# Designing an antibody Fv against Str. FM013 from Penicillium

Target sequence: MTRVTRWSDKEVTVAVYFTSRGVRPKSVRCLLKRRGFDRSCDAIESKVALVLKQHAHLRGPKGPKRRWDWRTVDGWIDDLLGSPESVNTLINITFEDAEDVASFAAS

Starting Fv, with the heavy and light chains each numbered sequentially: VH: EVKLQESGGGLVQPGGSMKLSCVASGFTFSKYDMSWVRQSPEKGLEWVAEIDSKKDNYATHYAESVKGKFIISRDDSKSRLYLQMNSLRAEDTGIYYCVLGMDDGTENTYWGQGTSVTVSS VL: DIQLTQSPAFMAASPGEKVTITCSVSSSVSGLFLHWYQQKSETSPKPWIYGASKLASGVPVRFSGSGSGTSYSLTISSMEAEDAATYYCQQLLFDPPTFGGGTKLEIK

All structures and outcomes here are model predictions, and none has been checked by experiment.

## Light CDR-L2 and CDR-L3

Q: How would you categorise light S53D: affinity-enhancing, affinity-reducing or affinity-neutral?

A: It is predicted to be affinity-reducing, so the starting design remains the incumbent, the best design so far. The mutation adds a negative charge to CDR-L2. Neither design settles into a reliable position on the target, so there are no contacts to explain the result.

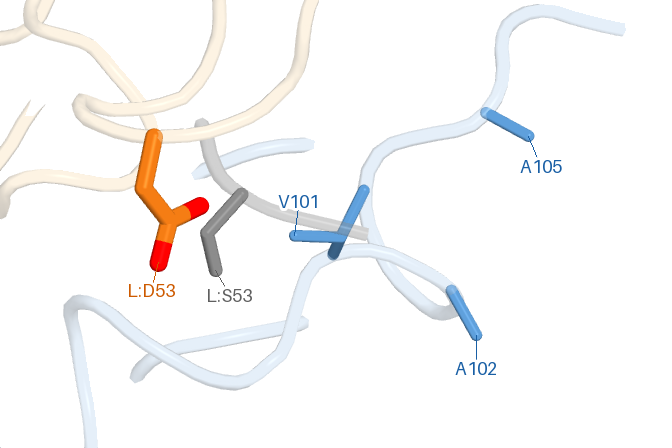
Light S53D near target Val101, Ala102 and Ala105, with the old side chain gray, the new one orange and target residues blue. These views use one predicted model apiece and draw its polar contacts as dashes; the text goes by what most predictions agree on, which may be fewer bonds.

Q: Assume light L93T + F94Y are introduced. Is binding predicted to drop?

A: No, it is predicted to rise sharply, and this mutant becomes the incumbent. The Fv now docks in a defined way through a site that includes CDR-L3. Light Thr93 forms a backbone-to-backbone hydrogen bond with target Arg24, and light Tyr94 rests against target Gly22 and Val23. Both new side chains carry a hydroxyl and may suit this target loop better than their greasier predecessors, but neither can be credited alone.

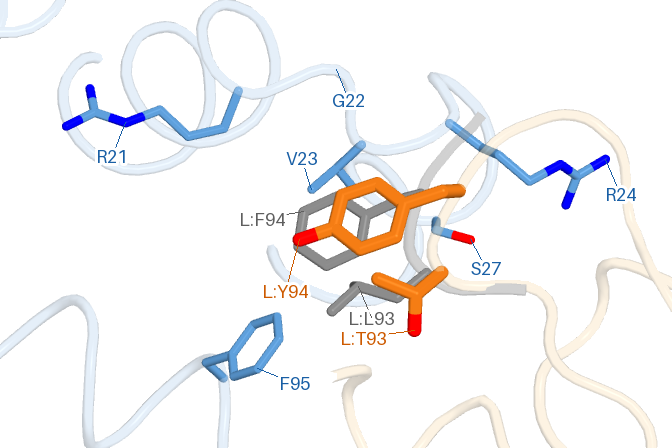
Light L93T + F94Y beside target Gly22, Val23, Arg24 and Ser27.

## The heavy-chain loops and CDR-L3

Q: If heavy N57D + light L92T were the only differences from the incumbent, would binding stay the same?

A: No, it is expected to fall steeply. In the incumbent, heavy Asn57 in CDR-H2 only grazes target Asp42, while the backbone of light Leu92 hydrogen-bonds to target Ser27. The mutant has no dependable binding mode. Threonine branches close to the backbone and might distort CDR-L3, although this pair cannot show which mutation is responsible.

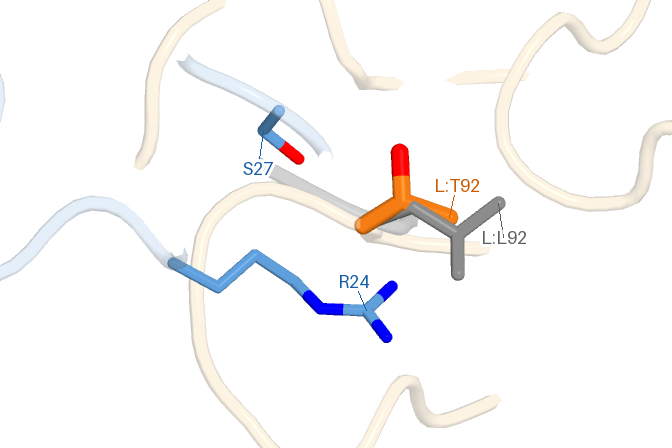
Light L92T with target Arg24 and Ser27.

Q: Were the binder to carry heavy D52S, how would it fare against the incumbent?

A: It is predicted to bind better, and it takes over as incumbent. Heavy Asp52 in CDR-H2 forms a salt bridge with target Lys26, whereas the serine makes no lasting contact. However, heavy Asp103 in CDR-H3 now pairs with that lysine. Heavy Glu50 is also close to it, so removing an acid may relieve crowding among negative charges and leave Lys26 with a better-placed partner.

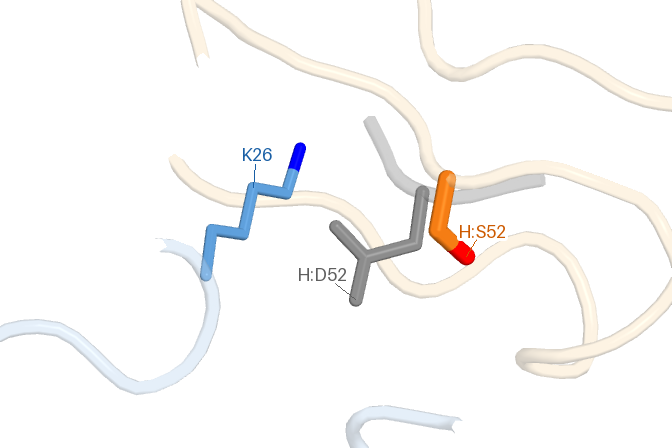
Heavy D52S next to target Lys26.

Q: Is heavy G105E + light Y94F bad news for binding?

A: Yes, predicted binding suffers badly. Heavy Gly105 in CDR-H3 brushes target Cys30 and Arg34, but the glutamate finds no steady partner, despite the nearby positive charge. Light Phe94 touches target Gly22 and Val23 just as the tyrosine does.

The Fv also shifts. Heavy Asp103 gains a salt bridge to target Arg29, and light Thr93 reaches target Phe104. Meanwhile CDR-H2 loses its grip: heavy Glu50 no longer lies against target Lys26, heavy Lys55 loses its salt bridge to target Asp38, and heavy Asp56 leaves target Ser40. Losing the glycine or the hydroxyl could each contribute.

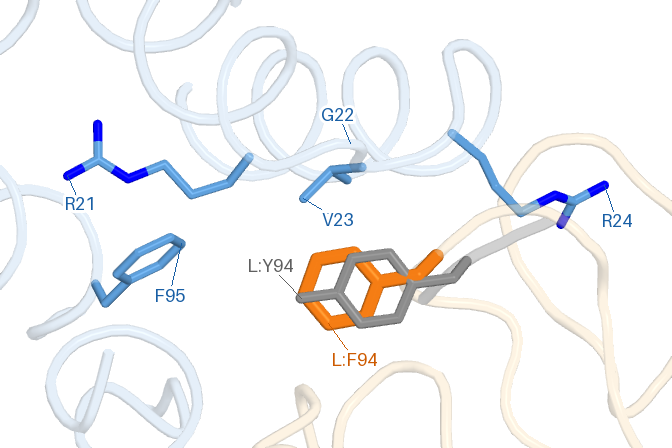
Light Y94F with target Gly22, Val23 and Arg24.

Q: Could you tell me whether heavy G105Y binds more tightly or more loosely than the incumbent?

A: More loosely, according to the prediction. The tyrosine makes fuller contact with target Cys30 and Arg34 than glycine does. Yet heavy Asp103 gives up its salt bridges to target Arg24 and Lys26 and pairs with target Arg29 instead. That Arg29 pairing also appears with Glu105, suggesting that the small, flexible glycine helps CDR-H3 aim Asp103 at its usual partners.

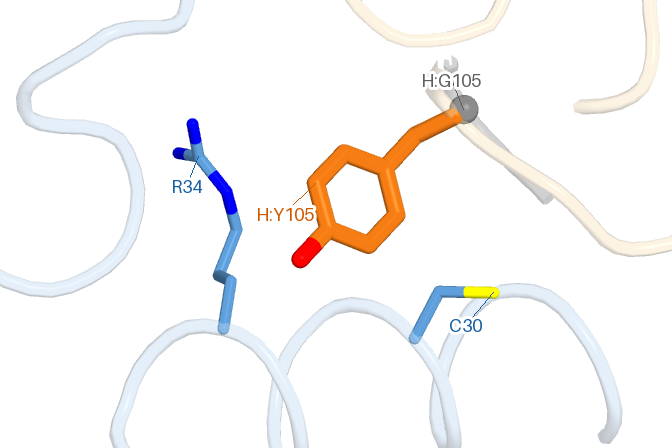
Heavy G105Y against target Cys30 and Arg34.

Q: Is heavy E50D + light L92S affinity-enhancing, affinity-reducing or affinity-neutral?

A: It is computed to be affinity-reducing. Heavy Asp50 keeps the salt bridges to target Arg24 and Lys26 but lacks the glutamate's snug contact with Lys26. Light Ser92 keeps the backbone hydrogen bond to target Ser27. The Fv moves, and light Ser30 loses touch with target Phe95. A shorter acid may force this adjustment, or the smaller residue at light 92 may support its loop less well.

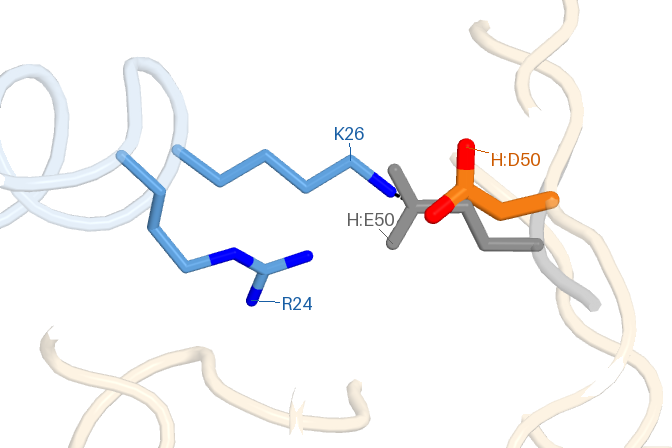
Heavy E50D with target Arg24 and Lys26.

## The CDR-L3 backbone

Q: Suppose light L92V + T93L are introduced. Is binding predicted to drop?

A: Yes, by a large margin. Locally the mutant looks well connected. Both existing backbone hydrogen bonds survive, light Val92 adds one to target Arg24, and light Leu93 adds one to target Ser27 while leaning on target Val23.

The losses lie in the heavy chain, where Glu50 loses its close fit with target Lys26 and Lys55 parts from target Asp38 and Ser40. A reshaped CDR-L3 may therefore seat the Fv in a way that costs CDR-H2 its contacts.

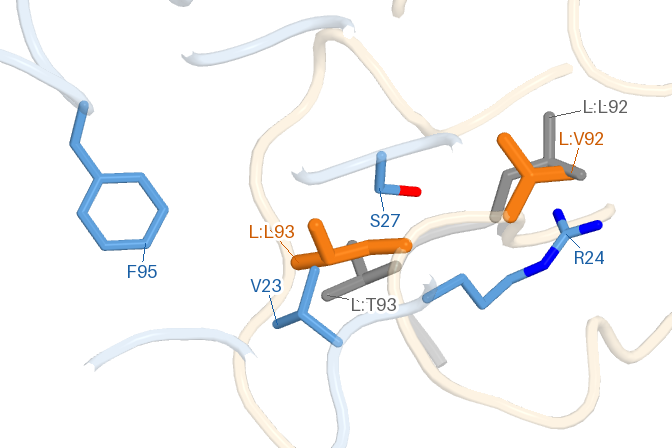
Light L92V + T93L alongside target Val23, Arg24 and Ser27.

Q: With light L92S + T93N as the only differences from the incumbent, would binding remain the same?

A: No, a large decrease is predicted. The incumbent's backbone hydrogen bonds to target Ser27 and Arg24 give way to a complex with no trustworthy arrangement. Ser92 still allows docking when paired with heavy E50D, so suspicion falls on Asn93 or on the combination. Polarity alone does not seem enough at light 93, and threonine's shape may matter too.

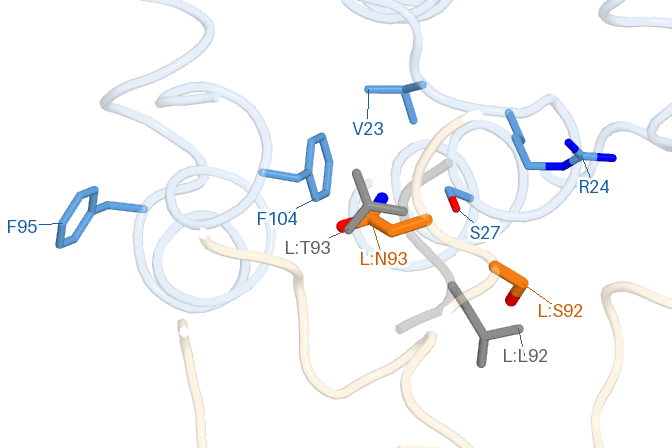
Light L92S + T93N near target Val23, Arg24 and Ser27.

## CDR-L1 and CDR-H2

Q: How would a binder carrying heavy N57Y + light S30L fare against the incumbent?

A: Better, the prediction says, and it becomes the new incumbent. Heavy Tyr57 lies against target Asp42, which the asparagine hardly reaches. In CDR-L1, light Ser30 touches target Phe95, whereas the leucine nestles among target Phe18, Asp100 and Phe104. Covering aromatic surface with a hydrophobic side chain is a plausible source of the gain, though both mutations add contact.

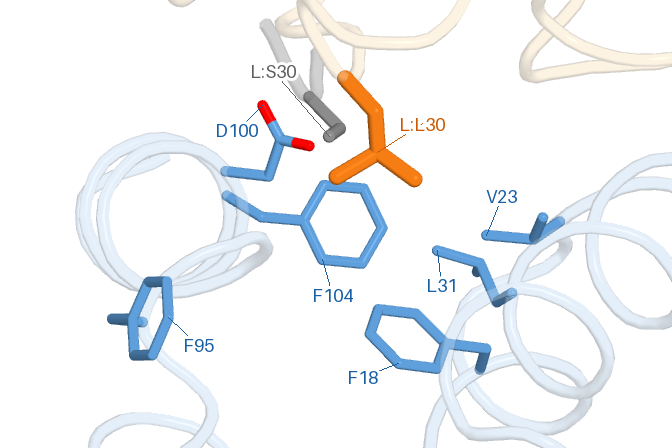
Light S30L among target Phe18, Phe95, Asp100 and Phe104.

Q: Does heavy Y57D spell trouble for binding?

A: No, predicted binding is about level, and the incumbent keeps Tyr57. The aspartate puts a negative charge near target Asp42. Heavy Asp33 also loses its close fit with target Lys26, as does heavy Asp56 with target Ser40, all at little apparent cost. Position 57 thus seems tolerant. By inference, light S30L accounts for more of the previous gain, and light L92T for more of the loss seen with heavy N57D.

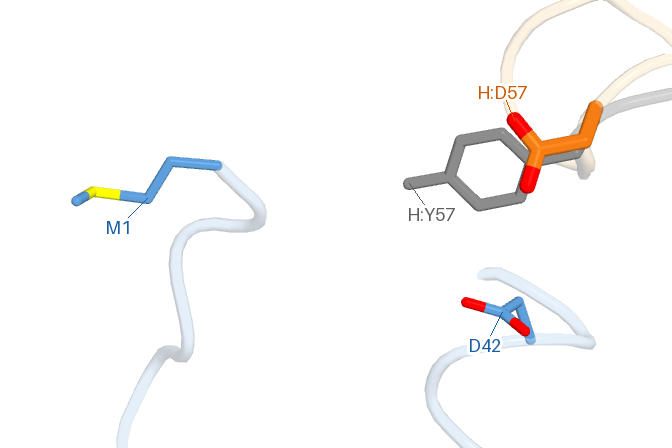
Heavy Y57D near target Met1 and Asp42.

## CDR-H3 and CDR-L3

Q: Would you say heavy D103S + light Y94W binds more tightly or more loosely than the incumbent?

A: It is expected to bind more loosely. Heavy Ser103 still touches target Lys26 but, being uncharged, cannot keep the salt bridges to it and to target Arg24. Light Trp94 retains target Gly22 and Val23 and exchanges target Phe104 for Arg21. The missing charge is a likely cause, consistent with heavy G105Y, but the larger ring may share the blame.

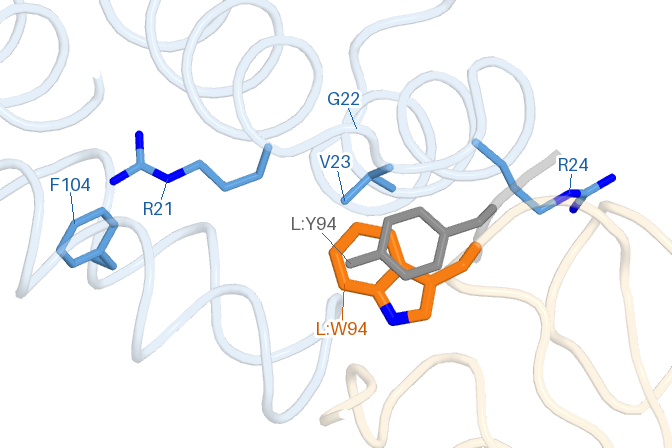
Light Y94W with target Arg21, Gly22, Val23 and Phe104.

Q: Where does light D95N belong: affinity-enhancing, affinity-reducing or affinity-neutral?

A: It is modelled as roughly affinity-neutral, so Asp95 stays. The asparagine remains against target Arg24, with a hydrogen bond replacing the salt bridge. Light Leu30 gains contact with target Val101, and light Ser68 hydrogen-bonds to target Ser103. In exchange, light Tyr94 slips off target Val23, and heavy Asp33 fits less closely against target Lys26. The charge may be dispensable because heavy Glu50 and Asp103 already pair with Arg24.

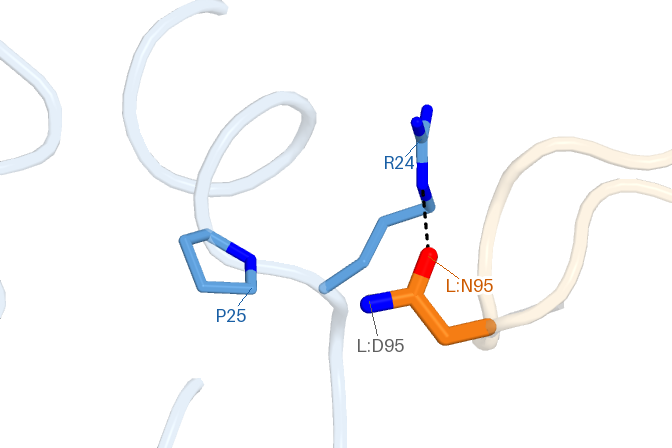
Light D95N beside target Arg24 and Pro25.

## CDR-L1 and the target helices

Q: Assume light F33I is introduced. Should we expect binding to drop?

A: Yes, the predicted drop is large. Light Phe33 covers target Ser27, Cys30 and Leu31 along a helix, while isoleucine only skims the first two. The Fv shifts, bringing heavy Asp103 to target Arg29 and heavy Glu107 to target Cys30. Close contacts are lost between heavy Glu50 and target Lys26, heavy Asp56 and target Ser40, and light Leu32 and target Arg34. The broad ring probably braces the interface in a way that a smaller, branched side chain cannot.

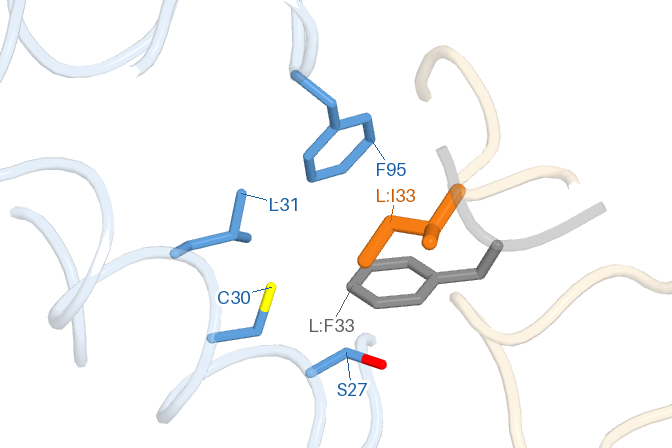
Light F33I facing target Ser27, Cys30 and Leu31.

Q: If light S28N + L32G were the only changes to the incumbent, would binding remain the same?

A: Yes, it is predicted to stay much the same, and neither mutation is kept. Light 28 has only glancing contacts near target Ser103 and Ser107 with either side chain. Light Leu32 rests on target Arg34, whereas glycine merely brushes it and target Asp100. Heavy Asp33 loosens against target Lys26, but light Lys54 no longer sits near the like-charged target Arg34. Relief of that repulsion may offset the lost contact.

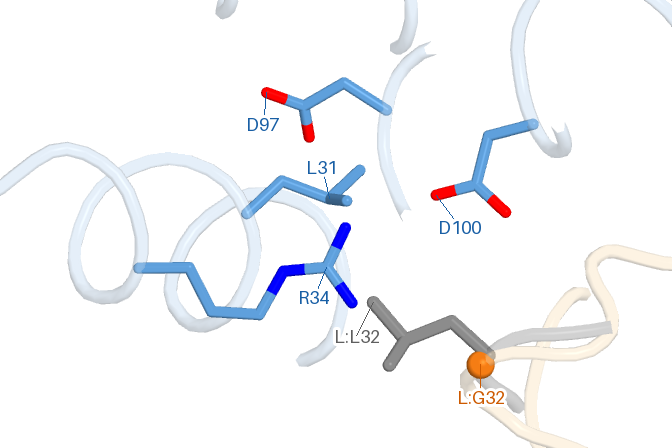
Light L32G near target Arg34 and Asp100.

## The whole interface

The best design carries heavy D52S + N57Y and light S30L + L93T + F94Y. It is predicted to bind far better than the start, with a confidently modelled interface.

Final Fv: VH: EVKLQESGGGLVQPGGSMKLSCVASGFTFSKYDMSWVRQSPEKGLEWVAEISSKKDYYATHYAESVKGKFIISRDDSKSRLYLQMNSLRAEDTGIYYCVLGMDDGTENTYWGQGTSVTVSS VL: DIQLTQSPAFMAASPGEKVTITCSVSSSVLGLFLHWYQQKSETSPKPWIYGASKLASGVPVRFSGSGSGTSYSLTISSMEAEDAATYYCQQLTYDPPTFGGGTKLEIK

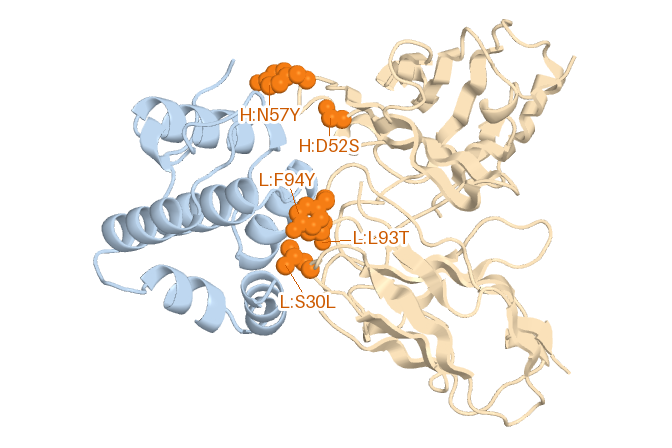
The final complex, with the target pale blue, the binder pale orange and side chains that differ from the start as orange spheres.

The predictions favor well-placed acids around the target's basic patch. Heavy Glu50 and Asp103 pair with target Arg24 and Lys26, heavy Asp33 with target Lys26 and Arg29, and heavy Asp56 with target Arg29. Heavy Lys55 supplies the opposite charge for target Asp38. Extra acid is not always useful: heavy 52 does better as serine, and light 95 accepts a neutral amide.

In the light chain, they favor an aromatic ring at 33 over target Ser27, Cys30 and Leu31, and a hydrophobic leucine at 30 against target Phe18 and Phe104. Light Leu92, Thr93 and Tyr94 are best kept together, the first two offering backbone hydrogen bonds to target Ser27 and Arg24, and the third covering target Gly22 and Val23. Heavy 57 and light 28 and 32 appear more forgiving.

The predictions argue against replacing heavy Gly105 with a large side chain, shrinking light Phe33, or accepting a new local contact that displaces the heavy chain's salt bridges.